# Designing a minibinder for a RelE/ParE family toxin

A phenylalanine on one of its helices marks this site on an Actinomycetes type II toxin-antitoxin system RelE/ParE family toxin. Around it lie two tryptophans, a short strand and several polar side chains.

Target sequence: MPERQIRFPEQAWQQVEALPQRLRWTVQRAIFHLLDEPVPTLADPFPPGDPLPGAYELHLPADGVTIWYVVTPHDGNEVISIQLVRVDT

Starting binder, 88 residues: NKIKEFLEEVKKIMKKLKSGKGSEKKIVEDLIEVAEEIIEEIDLSDEEEEFLKKFLNKLEKFRKSGSENPKDILKFFLSFLINLLEDQ

The predicted pose of the binder on its target:
Amino acid sequence: MPERQIRFPEQAWQQVEALPQRLRWTVQRAIFHLLDEPVPTLADPFPPGDPLPGAYELHLPADGVTIWYVVTPHDGNEVISIQLVRVDT
Amino acid sequence: NKIKEFLEEVKKIMKKLKSGKGSEKKIVEDLIEVAEEIIEEIDLSDEEEEFLKKFLNKLEKFRKSGSENPKDILKFFLSFLINLLEDQ
Repeated sequence: MPERQIRFPEQAWQQVEALPQRLRWTVQRAIFHLLDEPVPTLADPFPPGDPLPGAYELHLPADGVTIWYVVTPHDGNEVISIQLVRVDT
Repeated sequence: NKIKEFLEEVKKIMKKLKSGKGSEKKIVEDLIEVAEEIIEEIDLSDEEEEFLKKFLNKLEKFRKSGSENPKDILKFFLSFLINLLEDQ
């Protein structure tokens, strides 16, 4: 089975590191799960109404966090690029 | 005490990865070793232990696959370990 990879652009990396520790843990576990299931039940195509190919928004509603990411094919594998981590207001 | 020793070890591995001076293969081996020691020596919850074992499985597959440019996923795994240890 191909191994999925994570790309973590600097902006998204900084957003995760800036989270309170409780939310960082929750977000890290959710991102880790994407390596096994890139489009889980709580992920919706993004943007709403006119989604980009492979773009998803993962919702963590109990924690008030949203993760925007893109799944792209690369040499028979999938690359998961974490684009934005946002605390919902 | 033991948690602080593991934190120092994981942060040292992170520093090697960020500097770019260490072999990525050696970094993966070091990360697997420290994760196994954490499972054995730290009293983790069942959930924490399950995640760390899945983490180890991913690292082993990663080592065998020879993925190009593993730096981001290794940084993610090291950050995961730091957060786990700090929560103890």

All structures and binding effects here are computed, and none has been checked by experiment. Changes are always to the binder, which faces the target mainly with helices 3 and 4. Each design is compared with the reference, the best so far, beginning with the starting binder.

## K58F + E68D

What do these changes in helix 3 and the following loop do? They are predicted to diminish binding. K58 lies against target F32 and L35 and forms a salt bridge with D36, while E68 only grazes the target. No reliable pose emerges, possibly because phenylalanine cannot keep the charge pair.

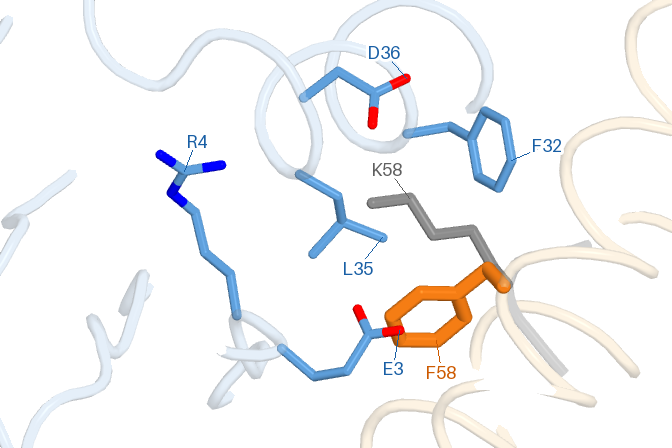
K58F overlaid on the earlier pose near target F32, L35 and D36, with the old side chain gray, the new one orange and target residues blue. The close-ups each come from a single predicted structure, whose polar contacts are dashed; only those that persist from model to model count as bonds in the text.

## I73V + S79P

How does helix 4 take valine and proline? The design is predicted to bind more weakly, with no dependable placement. I73 has little contact, but S79 touches target W13 and hydrogen-bonds to Q28. Proline lacks that hydroxyl and tends to disrupt helices, making it the likelier cause.

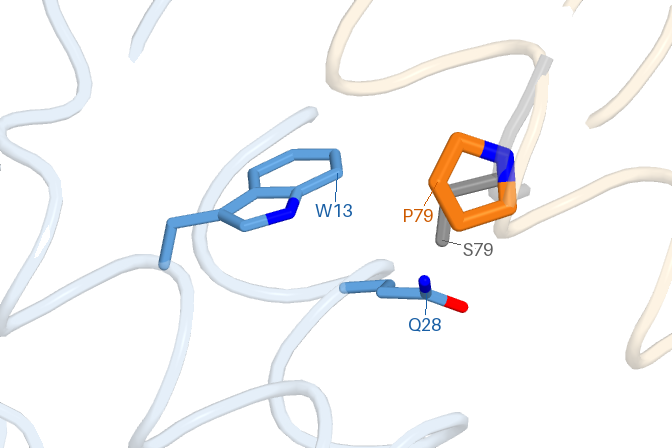
S79P overlaid on the earlier pose, with target W13 and Q28.

## D72Y

What about tyrosine early in helix 4? It is predicted to diminish binding. D72 rests against target R7 and hydrogen-bonds to the backbone of F8. The variant's position is uncertain, suggesting that a bulky ring cannot replace this short polar anchor.

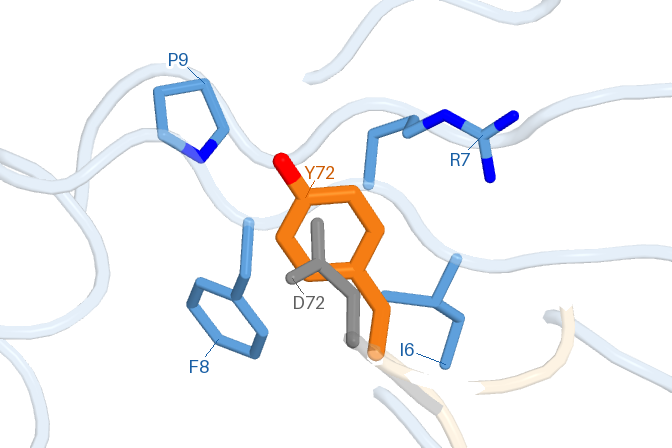
D72Y overlaid on the earlier pose, with target R7 and F8.

## F77I + F80L

What if two helix 4 rings become aliphatic? Weaker binding is predicted, without a convincing pose. F77 covers target F32 and L35, and F80 meets W25. Shrinking both may leave too little packing, though their effects cannot be separated.

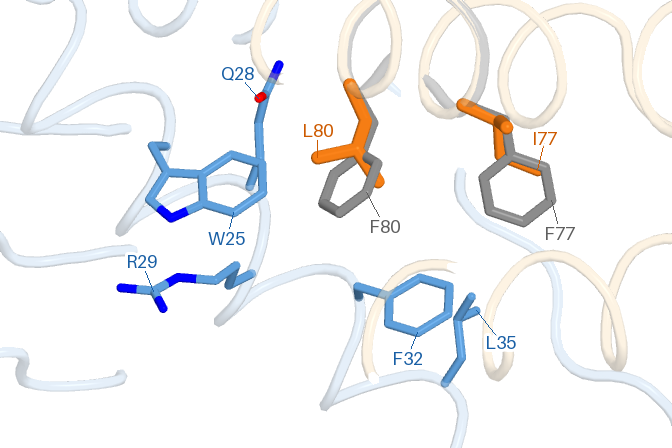
F77I + F80L overlaid on the earlier pose, with target W25, F32 and L35.

## K75A + L84M

How do alanine and methionine fare in helix 4? Together they are predicted to diminish binding. K75 lies along target W13, and L84 against W25. No clear binding mode results; alanine probably cannot reach the tryptophan, but methionine may also contribute.

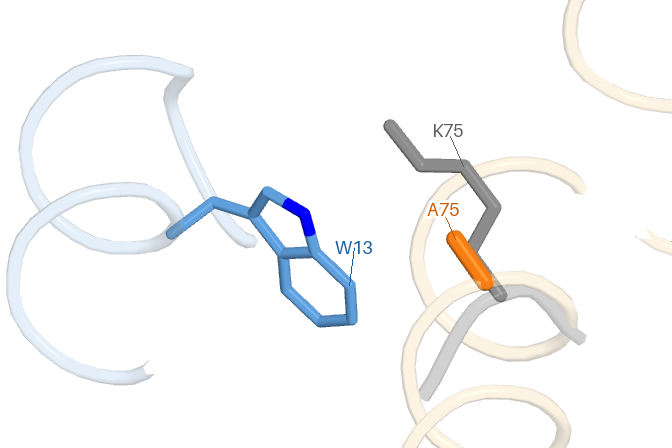
K75A beside target W13.

## E40K + F80L

What happens when leucine at 80 accompanies a charge reversal in helix 2? The design is predicted to bind far more tightly and becomes the reference. Position 80 shifts from target W25 to Q28 and F32, while binder F51 picks up W25. Neither residue at 40 makes lasting target contact. Leucine may let the helices settle better with F77 intact, but E40K could matter indirectly.

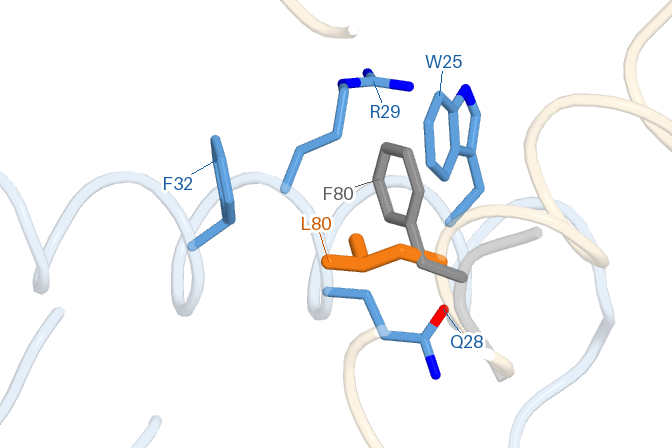
F80L among target W25, Q28 and F32.

## K61Y + I73W

What comes of adding aromatics to helices 3 and 4? They are predicted to diminish binding sharply. In the reference, K61 touches target E3 and I73 touches I6. The variant finds no trustworthy pose, perhaps because the rings crowd this end of the site.

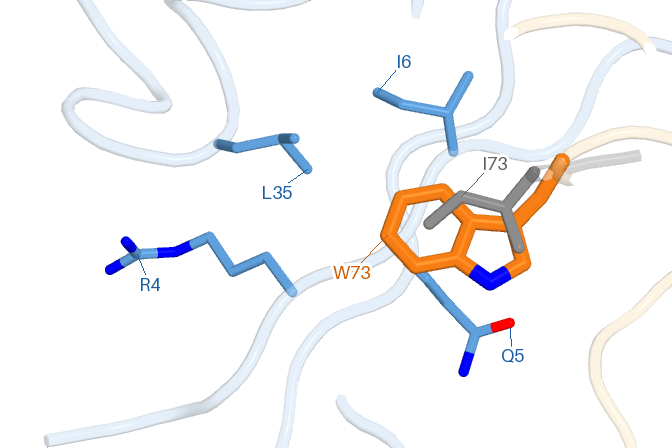
I73W near target Q5, I6 and L35.

## G66P + F76N

How about proline in the loop and asparagine in helix 4? Much weaker binding is predicted, and the placement is unresolved. G66 only brushes target Q5, whereas F76 nestles among I6, F8, W13, Q28, I31 and F32. Asparagine probably fills this largely nonpolar pocket poorly, although proline may also strain the loop.

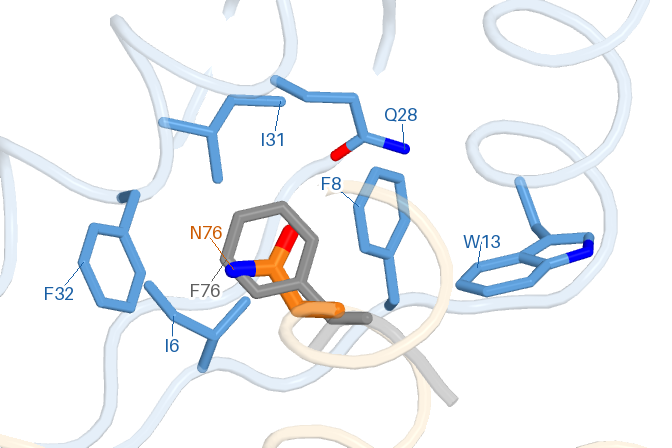
G66P's partner change, F76N, among target I6, F8, I31 and F32.

## L80Q

What does glutamine do at this helix 4 position? It is predicted to diminish binding greatly. L80 sits against target Q28 and F32, and the variant has no reliable pose. Since the sizes are similar, the likely problem is burying a polar amide.

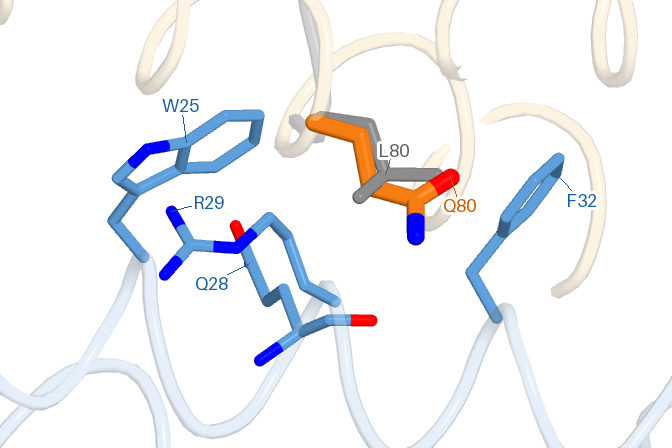
L80Q overlaid on the earlier pose, with target Q28 and F32.

## S79E

What if helix 4 gains an acid here? The design is predicted to bind more weakly. E79 still touches target W13, but loses serine's hydrogen bond to Q28 and approaches E17, where like charges probably repel.

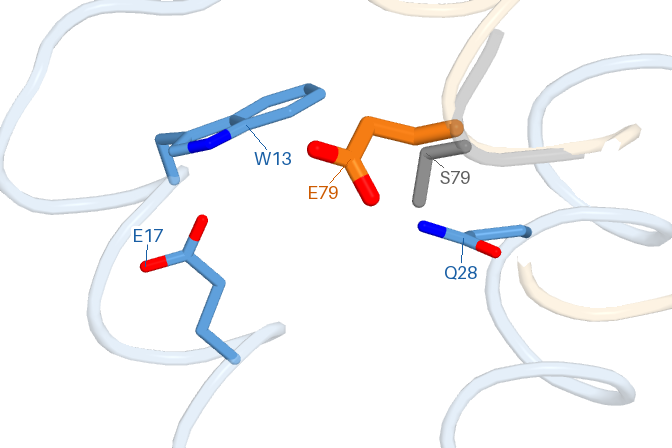
S79E with target W13, E17 and Q28.

## F77Y

What difference does one hydroxyl make in helix 4? It is predicted to diminish binding. The ring stays on target F32, and binder G66 and L80 gain backbone hydrogen bonds. However, binder F55, K61 and D72 lose contacts with target F32, E3 and the F8 backbone, respectively, suggesting that the hydroxyl nudges the interface out of alignment.

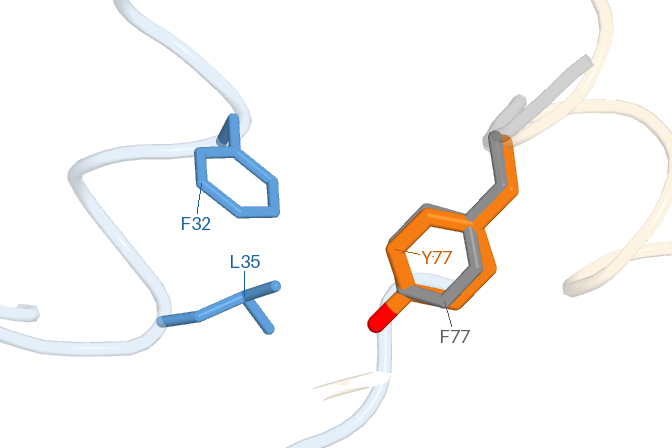
F77Y beside target F32 and L35.

## F51I

How does isoleucine compare with phenylalanine in helix 3? It is predicted to boost binding and is carried forward. I51 keeps target W25 and F32 and adds R29. Binder E47 also gains packing against target R29, binder I73 reaches target L35, and binder S79 hydrogen-bonds to target E17. The smaller side chain may allow a closer fit.

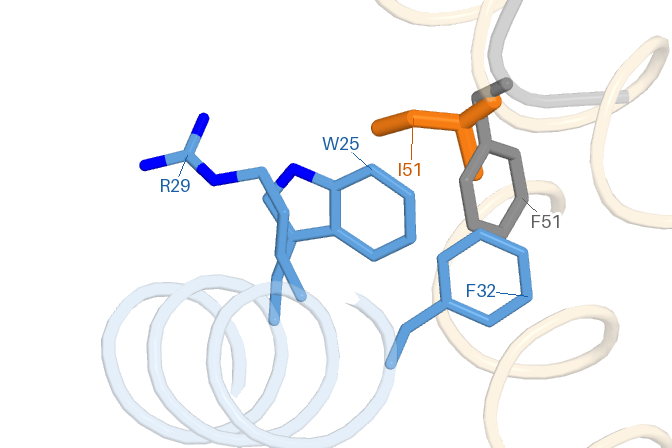
F51I with target W25, R29 and F32.

## E47W + D87T

What follows from replacing acids in helices 3 and 4? The design is predicted to bind far more weakly, with no credible pose. E47 forms a salt bridge with target R29, while D87 hardly reaches Q21. Losing the charge pair is the more plausible cause.

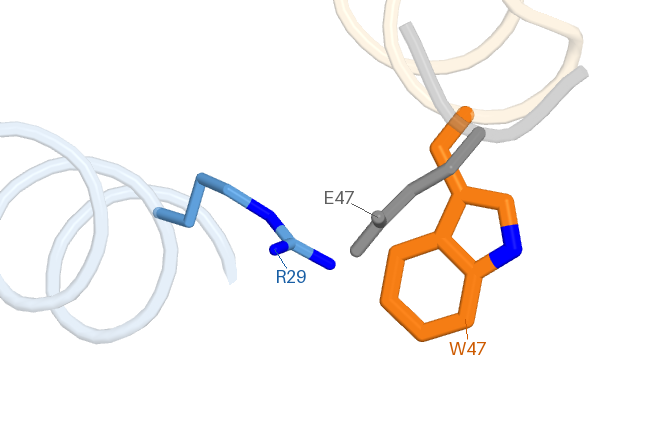
E47W beside target R29.

## N83L

How does leucine fare late in helix 4? It is predicted to diminish binding severely. N83 touches target W25 and hydrogen-bonds to R24, Q28 and the Q21 backbone. Leucine's side chain can make no such bonds, which may explain why no pose stands out.

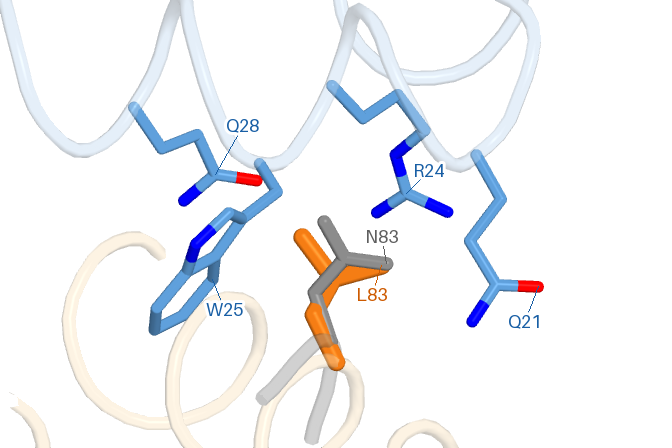
N83L with target Q21, R24, W25 and Q28.

## N83S

And serine in the same place? Predicted binding is essentially unchanged, so the reference stays. S83 loses the bond to target Q21 but keeps R24, Q28 and W25. Elsewhere, binder K54 gains a salt bridge to target D36, and binder I73 leaves target I6. A small hydrogen-bonding group appears sufficient at 83.

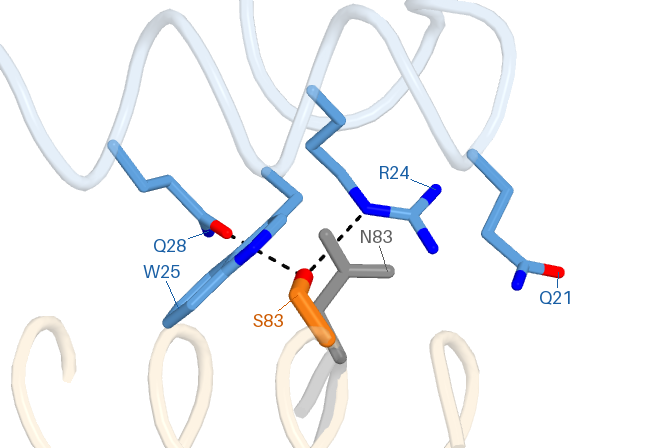
N83S with target Q21, R24, W25 and Q28.

## I73H + F76Y

What do two polar rings do in helix 4? Far weaker binding is predicted. H73 keeps target Q5 but loses I6 and L35. Y76 hydrogen-bonds to the target's F32 backbone but gives up packing with Q28 and F32. Binder K54 and D72 gain salt bridges, while K58 loses one. Added polar contacts seem not to repay the lost packing.

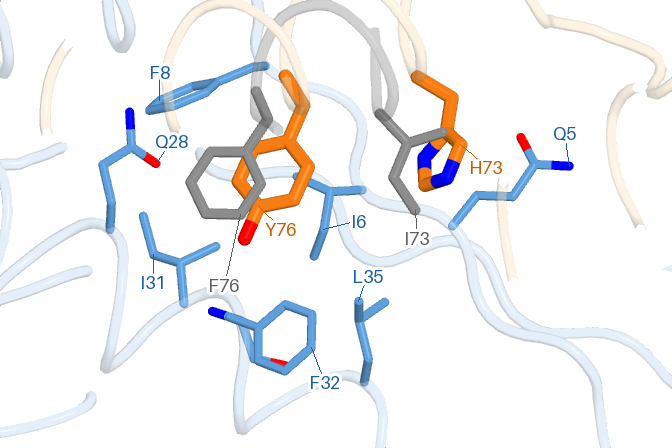
I73H + F76Y with target I6, I31, F32 and L35.

## D87G

What about glycine at the end of helix 4? It is predicted to boost binding, making this the reference. Both residues merely skim target Q21. Binder F62 gains contact with target E3, and binder E86 loses a backbone hydrogen bond to target Q21. These shifts do not clearly explain the gain.

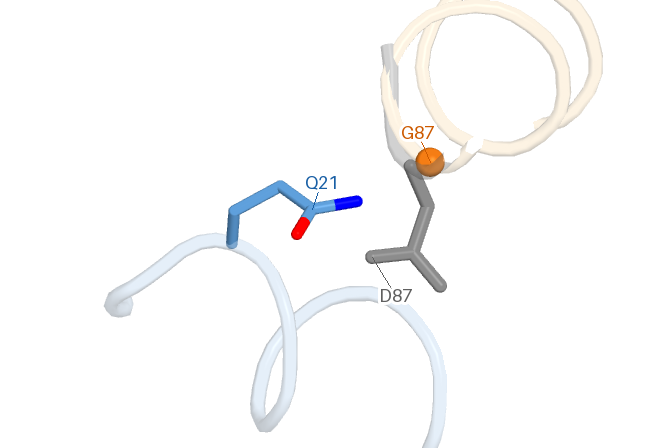
D87G near target Q21.

## F55V + K75R

How do valine in helix 3 and arginine in helix 4 combine? The design is predicted to bind more tightly, and both changes are kept. V55 still meets target F32. R75 retains target W13 and adds a salt bridge to E10 and a hydrogen bond to the F8 backbone. Binder S67 bonds to target Q5, while binder L80 leaves target F32. Arginine's branched, charged tip plausibly helps, though neither change is tested alone.

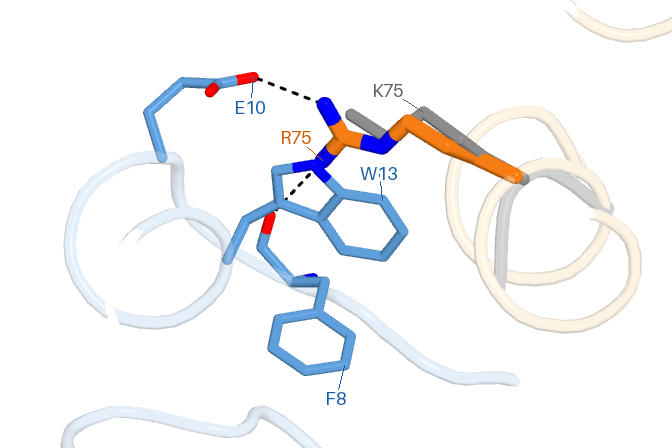
K75R with target F8, E10 and W13.

## K58E + F76L

What happens with glutamate in helix 3 and leucine in helix 4? They are predicted to diminish binding substantially. K58's salt bridges to target E3 and D36 give way to a like charge near D36. L76 retains only target Q28, losing I6, F8, I31 and F32. Repulsion and an underfilled pocket probably both contribute.

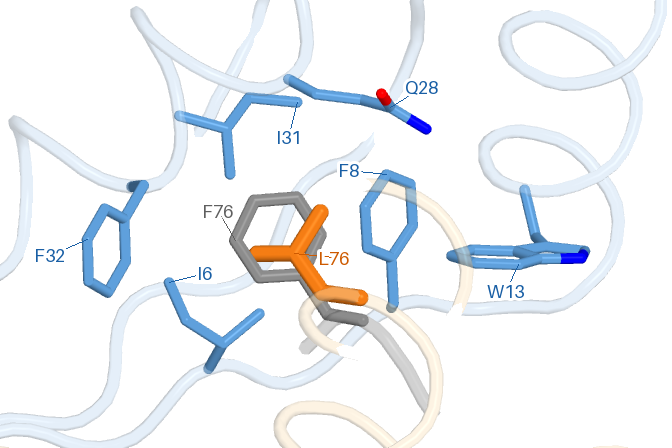
F76L with target I6, F8, Q28, I31 and F32.

## The resulting design

The best design carries E40K + F51I + F55V + K75R + F80L + D87G. It is predicted to bind far more tightly than the start, with a confidently modeled interface.

Final sequence: NKIKEFLEEVKKIMKKLKSGKGSEKKIVEDLIEVAEEIIKEIDLSDEEEEILKKVLNKLEKFRKSGSENPKDILRFFLSLLINLLEGQ

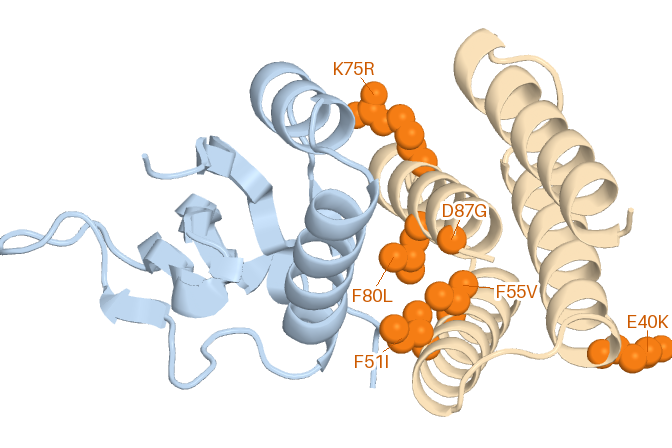
The final complex, with the target pale blue, the binder pale orange and changed side chains as orange spheres.

## What this target wants

The predictions favor a nonpolar center. Binder F76 fills the pocket between target I6, F8, I31 and F32, supported by I73 and F77. Aliphatic side chains suit binder positions 51, 55 and 80 along the target helix bearing W25 and F32, although only F51I is tested alone.

Around the rim, they favor matched charges: binder E47 with target R29, binder K58 with target E3 and D36, and binder R75 with target E10. Compact hydrogen-bonding residues suit the binder elsewhere: aspartate at 72, serine at 79, and asparagine or serine at 83.

The models argue against added polarity at 77 or 80, a bulky ring at 72, an acid at 79 and leucine at 83. On the less direct evidence of paired changes, also avoid replacing F76 or I73, removing the charges at 47 and 58, or putting proline within helix 4.